The target is a PP2C-family Ser/Thr phosphatase, or possibly one domain of it. The site combines a helix and adjoining loops with a cluster of acidic residues, and the binder is a 78-residue miniprotein.

Target sequence: MPEAATHSRTLPLADGAIELQWAELTHTGRRREVNQDAVLARYPLFVVADGMGGHIGGEIASSSTIARLESMVGKGEVSPKNIEKALSKAVGDIASHPEATDDGTGTTVTGVYLDTSTAEPTWVTLNIGDSRVYLFRDGGLAQVTTDHSVVQELIAAGRLSPEEAENHPYGNVITRAVGPSDGVAPDYVRLEVVDGDRFVICSDGLTKELTDYGILHFLLQHDDPAAAAAAMLDAALENGGRDNITIIVLNVHRTGSSPTVD

Starting binder: EKEIFKAIPKEPMSKEEVKEMLEEIAEYFGLKLKVLKEEKKVLEVEFSSPESPKKLVLKLNFTLDEKDRVKKLNIEKQ

A model of the two together, with the target as the first chain:
């Protein structure tokens, strides 16, 4: 297992800067023989892919998808148009792979990117599936993404209250994935860049073992992204490690923006 | 008129595991689950509550693997 390290990047602004620090970890877990998760943390894009499908299909799906996203990052602008183009190419890669022939072979794709196409940078989350982006702000933790899961669809269809999403039954059945789904435009959520924010981007191997309060606990204990990610991983393994576990922790520091006190 | 969504188990599931998942969902929401129809590739269920006359009826159409486990579902709201 590679040792976690905290990376950093500074983006100058006209009247300040955005300083990012992040770390990523991935682990097979205690009960799986193969790690079908994949991760990309390459400024400005931070994503997790949770592969699914028998044999080695899930590993092929997640790694093919990450490879196309990484190629997109290397060529320049990260945008919804270019993300969707990369995902369409990944669908083709999966469909044509001789060892990824199962109809259910696919992957989630979940994360965040920094949009700098205008003078005011913003975060854009993206989600296909039931991996998650959490935002830590002002001492609290909230899920930003909405799971593409049967449980979530039944909430919507039955007009049931979503008031306790963190405690709802987690499902092994998702409603959208790269590969088996028609049309793979992610859900996007746009967020302001706020000093002191932290993101946790994770596969369900983490959330099967830790509650939202458990994740918050380790964020409060560890300012350093690598230390926080390692502590969450260790706790998830101790609690069972039932699935592959993948975590990105991303810290945001910003100077020069106007205060929101008024 | 009829809402349809596709769903994909992360691992192939037996029909009994699908029923268990639906029972867990029903329990979470304080609902009763009733199986209305079961065939090799079809499961039709009803969610109901003693607190409402409204019922939610779902038809699950399965795609099966060679071991008759569910690898895809089409879910229709009746």
């Amino acid at each position: 297992m590679p040792e976690a390290a905290t990376h950093s990047r500074t983006l100058p602004l006209a009247d300040g800067a955005i300083e990012l620090q992040w770390a990523e970890l991935t682990h097979t877990g205690r009960r799986r023989e193969v790690n079908q998760d994949a991760v990309l943390a390459r400024y400005p894009l931070f994503v997790v892919a949770d592969g699914m499908g028998g044999h080695i299909g899930g590993e092929i799906a997640s790694s093919s998808t990450i490879a196309r996203l990484e190629s997109m990052v290397g060529k320049g602008e990260v945008s919804p148009k270019n993300i969707e183009k990369a995902l369409s190419k990944a669908v083709g890669d999966i469909a044509s792979h001789p060892e990824a022939t199962d109809d259910g072979t696919g992957t989630t794709v979940t994360g965040v990117y920094l949009d700098t196409s205008t003078a005011e940078p913003t975060w854009v989350t993206l989600n296909i599936g039931d991996s998650r982006v959490y935002l830590f702000r002002d001492g609290g933790l909230a899920q930003v993404t909405t799971d593409h899961s049967v449980v979530q669809e039944l909430i919507a269809a039955g007009r049931l209250s979503p008031e306790e999403a963190e405690n709802h039954p987690y499902g092994n059945v998702i409603t959208r994935a790269v590969g088996p789904s028609d049309g793979v435009a992610p859900d996007y959520v746009r967020l302001e860049v706020v000093d002191g924010d932290r993101f946790v981007i994770c596969s369900d191997g983490l959330t099967k073992e830790l509650t939202d309060y458990g994740i918050l606990h380790f964020l409060l204990q560890h300012d350093d992204p690598a230390a926080a990610a390692a502590a969450m991983l260790d706790a998830a393994l101790e609690n069972g490690g039932r699935d592959n576990i993948t975590i990105i922790v991303l810290n945001v520091h910003r100077t020069g923006s106007s205060p929101t006190v008024d | 008129e009829k809402e349809i969504f596709k769903a994909i188990p992360k691992e192939p599931m037996s029909k009994e595991e699908v029923k268990e998942m639906l029972e867990e969902i029903a329990e979470y929401f304080g609902l009763k689950l009733k199986v209305l129809k079961e065939e090799k590739k079809v499961l039709e269920v009803e969610f109901s509550s003693p607190e409402s006359p409204k019922k939610l009826v779902l038809k699950l159409n399965f795609t099966l693997d060679e071991k008759d486990r569910v690898k895809k579902l089409n879910i229709e709201k009746q």

All structures and outcomes here come from prediction, not from measurement. Each variant is compared with the parent, the best design so far.

## Variant 1

Asparagine goes in place of binder Lys10, and phenylalanine in place of Lys72. Lys10 forms salt bridges with target Asp50, Asp130 and Asp204, while Lys72 rests on Asp103. The predicted outcome for engagement of the target is a loss, and no reliable pose emerges. Removing the charge from the acidic cluster is a likely cause, though neither mutation is tested alone.

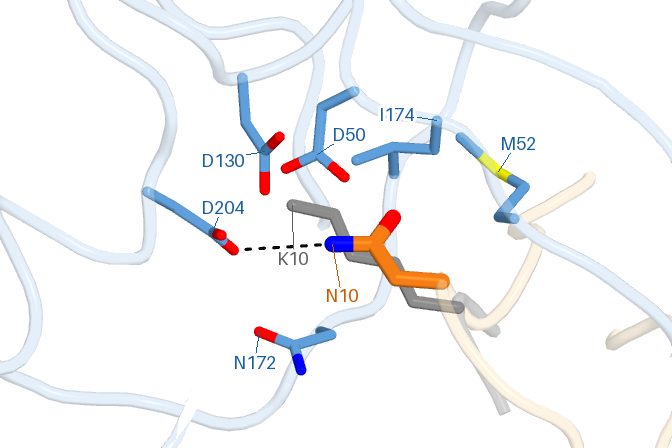
Asparagine in place of Lys10 by Asp50, Asp130 and Asp204, with the old side chain gray, the new orange and target residues blue. Only one of the repeated predictions is pictured each time, with dashes for its possible hydrogen bonds; the discussion ignores those that don't recur across predictions.

## Variant 2

The binder takes valine in place of Glu11, which pairs with target Arg32, and leucine in place of Ile25, which contacts Val151 and Leu154. The outcome is a predicted loss of binding. The binder finds no dependable placement, perhaps through the missing salt bridge, altered helix packing or both.

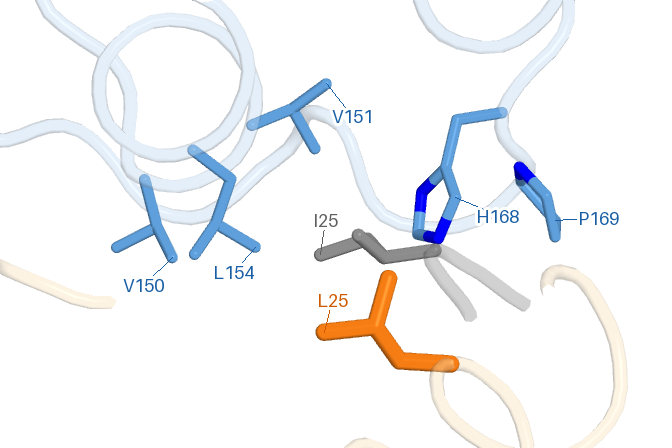
Leucine in place of Ile25, near target Val151 and Leu154.

## Variant 3

Glycine goes in place of binder Ala7, which grazes target Val150 and residues 173 to 175, and valine in place of Pro9, which lies against Val173. The modelled interface is plausibly as stable as before. Both new residues touch only lightly. Binder Ile8 gains packing while Lys10 loses its Asp50 bridge, so small shifts may cancel.

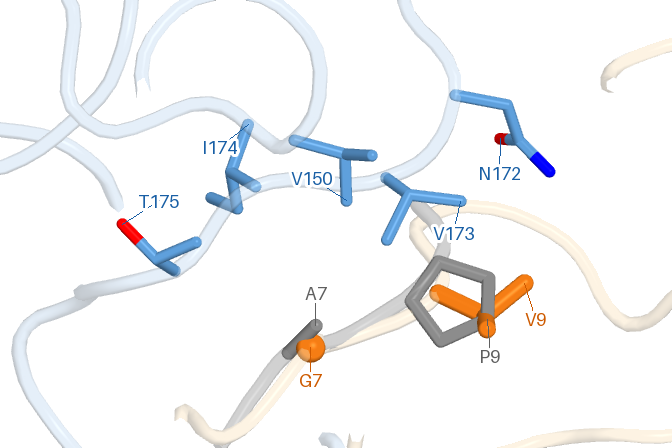
Glycine in place of Ala7 and valine in place of Pro9, beside target Val173 and Ile174.

## Variant 4

Aspartate goes in place of binder Glu11, the partner of target Arg32. The mutation is predicted to be binding-neutral. Asp11 keeps the salt bridge and adds a hydrogen bond to Asn172, suggesting that either acid can serve.

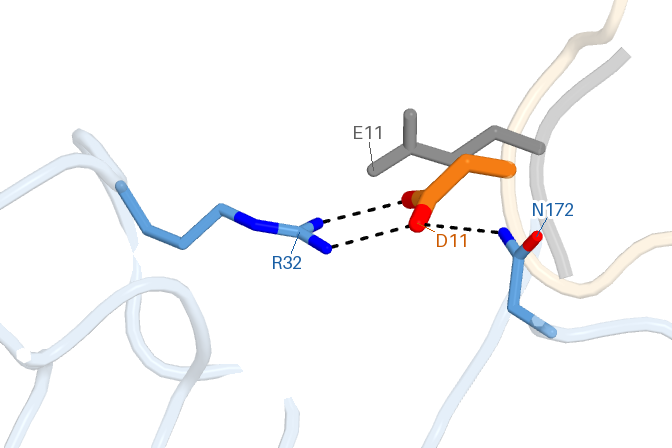
Aspartate in place of Glu11, with target Arg32 and Asn172.

## Variant 5

The binder takes glutamate in place of Lys6, which pairs with target Asp182. In the model, this seems not to matter for binding. Glu6 only brushes Ile174 and Thr175, so the lost bridge probably contributes little.

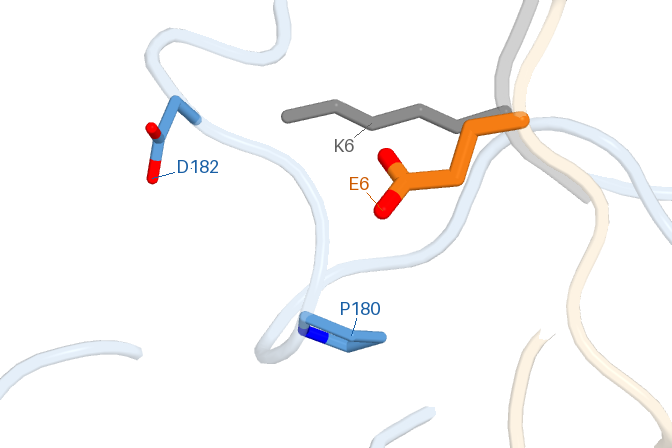
Glutamate in place of Lys6, near target Pro180 and Asp182.

## Variant 6

Leucine goes in place of binder Phe29, which contacts target Ile155 and Leu160, and asparagine in place of Lys54, which makes no lasting contact. Predicted engagement improves, and this variant becomes the parent. Leu29 keeps Ile155, while binder Ile25 now reaches Val150 and Phe47 reaches Leu154. The smaller side chain may let the helix settle better, though Asn54 could also contribute.

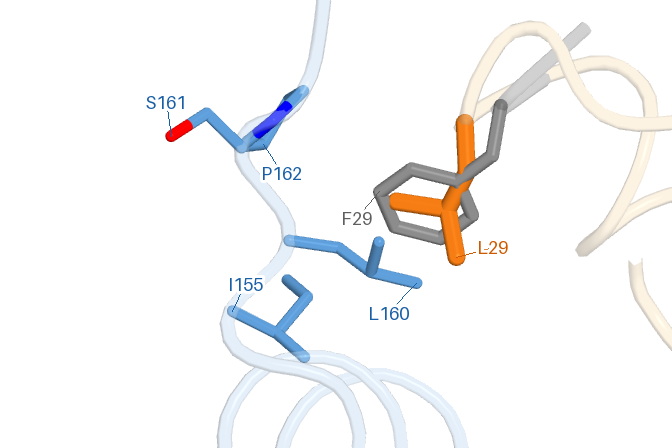
Leucine in place of Phe29, near target Ile155 and Leu160.

## Variant 7

Arginine goes in place of binder Met21, which sits against target Tyr170 and Val173. The outcome is a large predicted loss of binding, with no credible pose. A charged group is probably costly to bury against this hydrophobic surface.

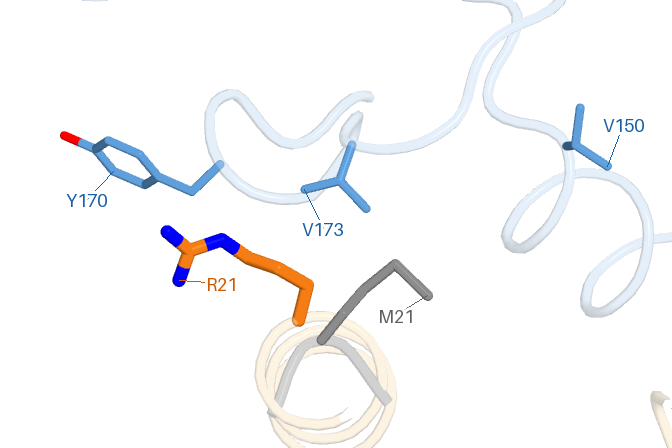
Arginine in place of Met21, near target Tyr170 and Val173.

## Variant 8

Alanine goes in place of binder Tyr28, which contacts target Val151, Pro162, Ala165 and Pro169 and hydrogen-bonds to the Ala165 backbone. The modelled interface is plausibly less stable. Ala28 holds no contact, and binder Ile25 loses Val150. A methyl group apparently cannot replace the ring's broad packing and its hydroxyl.

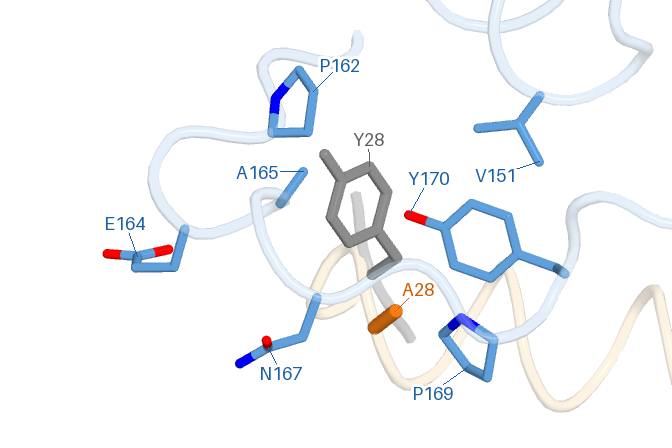
Alanine in place of Tyr28, among target Val151, Pro162, Ala165 and Pro169.

## Variant 9

The binder takes lysine in place of Ile4, which has no persistent target contact. The mutation is predicted to help binding and is carried forward. Lys4 also stays clear of the target, although binder Lys72 regains Asp103. The contacts offer no direct explanation.

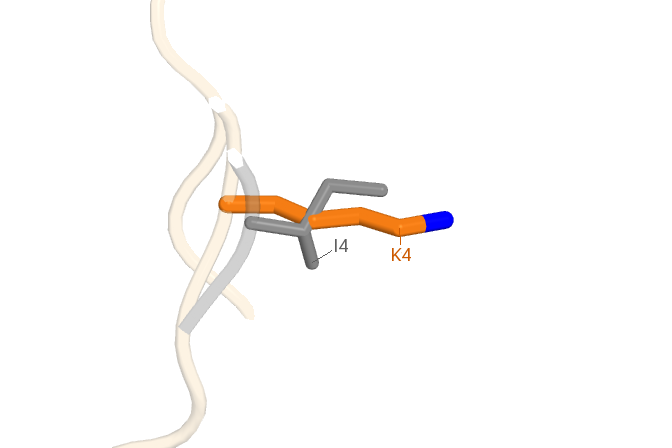
Lysine in place of Ile4, with no target residue close enough to draw.

## Variant 10

The binder takes aspartate in place of Glu24, phenylalanine in place of Ile25 and serine in place of Gly30. Ile25 contacts target Val150, Val151 and Pro169; Glu24 grazes Pro169 and Tyr170, and Gly30 grazes Glu163. In the model, the combination seems to hurt binding badly. Asp24 meets Tyr170 and Phe25 meets Val151 and Leu154, but binder Met13 and Tyr28 lose packing. The bulky ring may displace the helix, though it is not isolated.

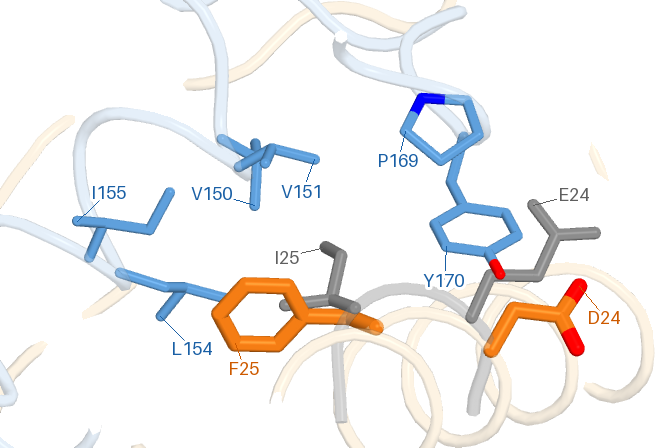
Phenylalanine in place of Ile25 and aspartate in place of Glu24, near target Val151, Leu154 and Tyr170.

## Variant 11

The binder takes tyrosine in place of Lys6, glycine in place of Ala7 and phenylalanine in place of Leu29. Lys6 pairs with target Asp182, Ala7 skims the Val173 loop, and Leu29 contacts Ile155 and Leu160. Predicted engagement falls steeply. Tyr6 and Gly7 touch only lightly, while Phe29 meets Ile155 and Pro162. Binder Tyr28 loses Val151, Pro162 and a backbone hydrogen bond to Glu163. The restored ring may crowd its neighbour, but Tyr6 could share the blame.

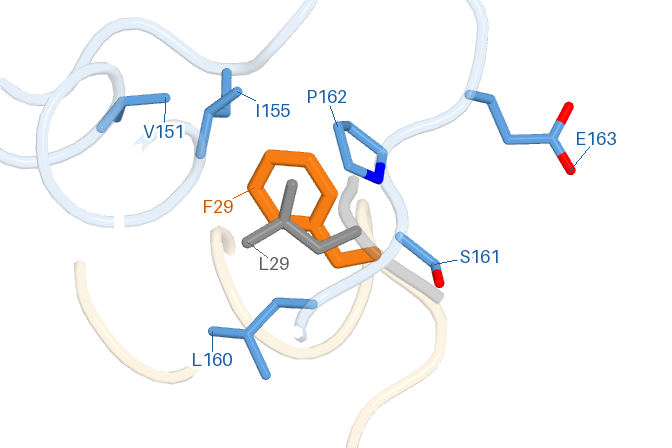
Phenylalanine in place of Leu29, near target Ile155, Leu160 and Pro162.

## Variant 12

Leucine goes in place of binder Pro9, which rests on target Val173, and lysine in place of Leu64, which holds no target contact. The outcome is a large predicted loss of binding. Leu9 keeps Val173, and only binder Tyr28's backbone bond to Glu163 disappears, which hardly explains the drop. Lys64 might disturb the binder's own fold.

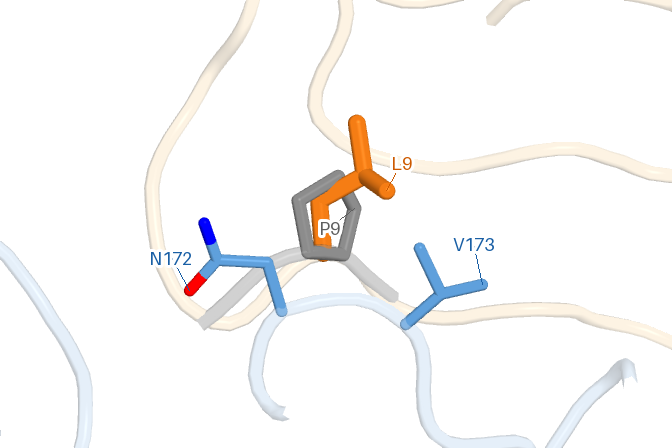
Leucine in place of Pro9, beside target Asn172 and Val173.

## Variant 13

Tryptophan goes in place of binder Met21, which contacts target Val173. The modelled interface is plausibly as stable as before. Trp21 keeps Val173 and adds Val150, while binder Lys6 loses its bridge. Set beside arginine, this suggests that hydrophobicity matters more here than size.

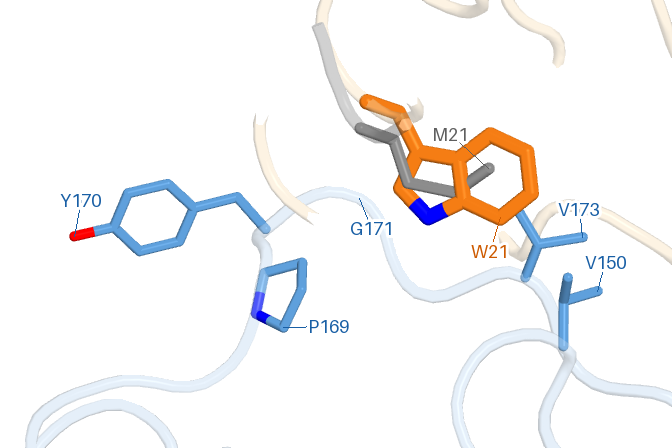
Tryptophan in place of Met21, near target Val150 and Val173.

## Variant 14

Arginine goes in place of binder Leu29, which lies against target Ile155 and Leu160. The mutation is predicted to hinder binding. Arg29 keeps only Ile155, binder Tyr28 loses Val151 and Pro162, and Lys6 loses its bridge. Although binder Leu56 picks up Leu160, a long, charged side chain probably suits this nonpolar patch poorly.

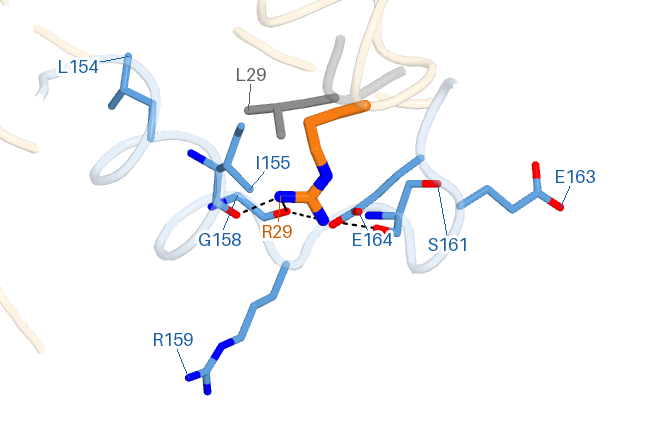
Arginine in place of Leu29, near target Leu154, Ile155 and Gly158.

## Variant 15

The binder takes glycine in place of Glu1, glycine in place of Ala7 and methionine in place of Phe47. Glu1 makes no lasting contact, Ala7 skims the target's Val173 loop, and Phe47 contacts Leu154. In the model, the combination seems to help binding, and it becomes the parent. Gly1 and Met47 hold no contacts, and Gly7 still touches lightly. Binder Phe5 gains Leu154, Leu29 gains Gly158, and Tyr28 trades Val151, Pro162 and Glu163 for Ile155. This repacking may explain the gain, but no single mutation can be credited.

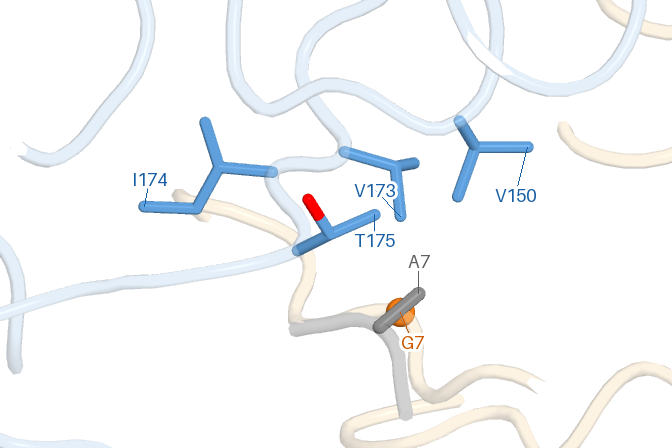
Glycine in place of Ala7, near target Val150, Val173, Ile174 and Thr175.

## Variant 16

The binder takes glutamine in place of Pro9, alanine in place of Lys10 and alanine in place of Leu29. Pro9 contacts target Val173, Lys10 bridges the three aspartates, and Leu29 contacts Ile155 and Gly158. Predicted engagement drops sharply, leaving no reliable pose. As in the first variant, losing Lys10 is a likely cause, but the other mutations may add to it.

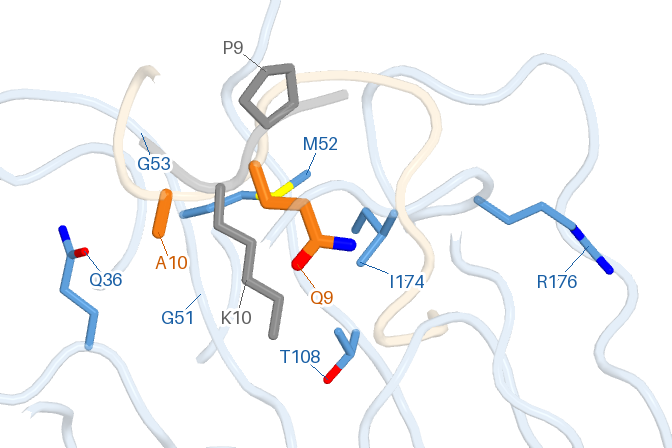
Alanine in place of Lys10 and glutamine in place of Pro9, overlaid on the parent's pose near target Met52 and Ile174.

## What the target wants

The best design is variant 15, carrying Gly1, Lys4, Gly7, Leu29, Met47 and Asn54. Its interface is confidently modelled, and it is predicted to bind far better than the start.

Final binder: GKEKFKGIPKEPMSKEEVKEMLEEIAEYLGLKLKVLKEEKKVLEVEMSSPESPNKLVLKLNFTLDEKDRVKKLNIEKQ

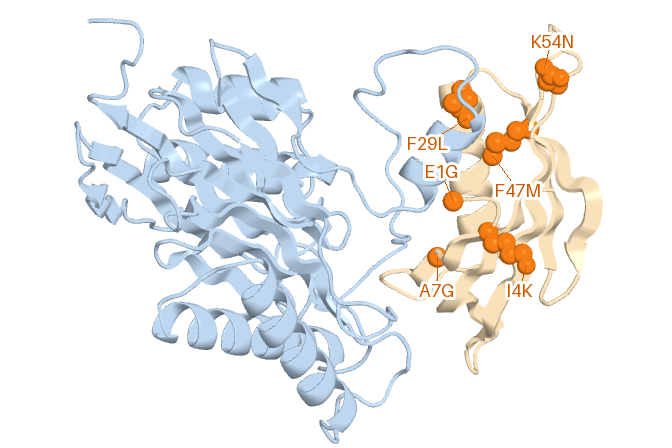
The final complex, with the target pale blue, the binder pale orange and side chains that differ from the start as orange spheres.

The predictions favor keeping binder Lys10 against target Asp50, Asp130 and Asp204, and either acid at position 11 facing Arg32. Binder Ile8 and Lys10 also make backbone hydrogen bonds to Ile174 and Asn172. The Lys6 salt bridge appears dispensable.

The rest of the favored interface is largely hydrophobic. On the binder's helix, it uses methionine or tryptophan at 21 against target Val173, isoleucine at 25 against Val151 and Leu154, tyrosine at 28 against the Pro169 loop, and leucine at 29 against Ile155. Binder Phe5, Leu56, Leu58 and Ile75 complete the packing on the target's helix.

The predictions argue against arginine at 21 or 29 and against trimming Tyr28 to alanine. Replacing Lys10, Ile25 or Leu64 also looks risky, though each is changed only alongside other mutations.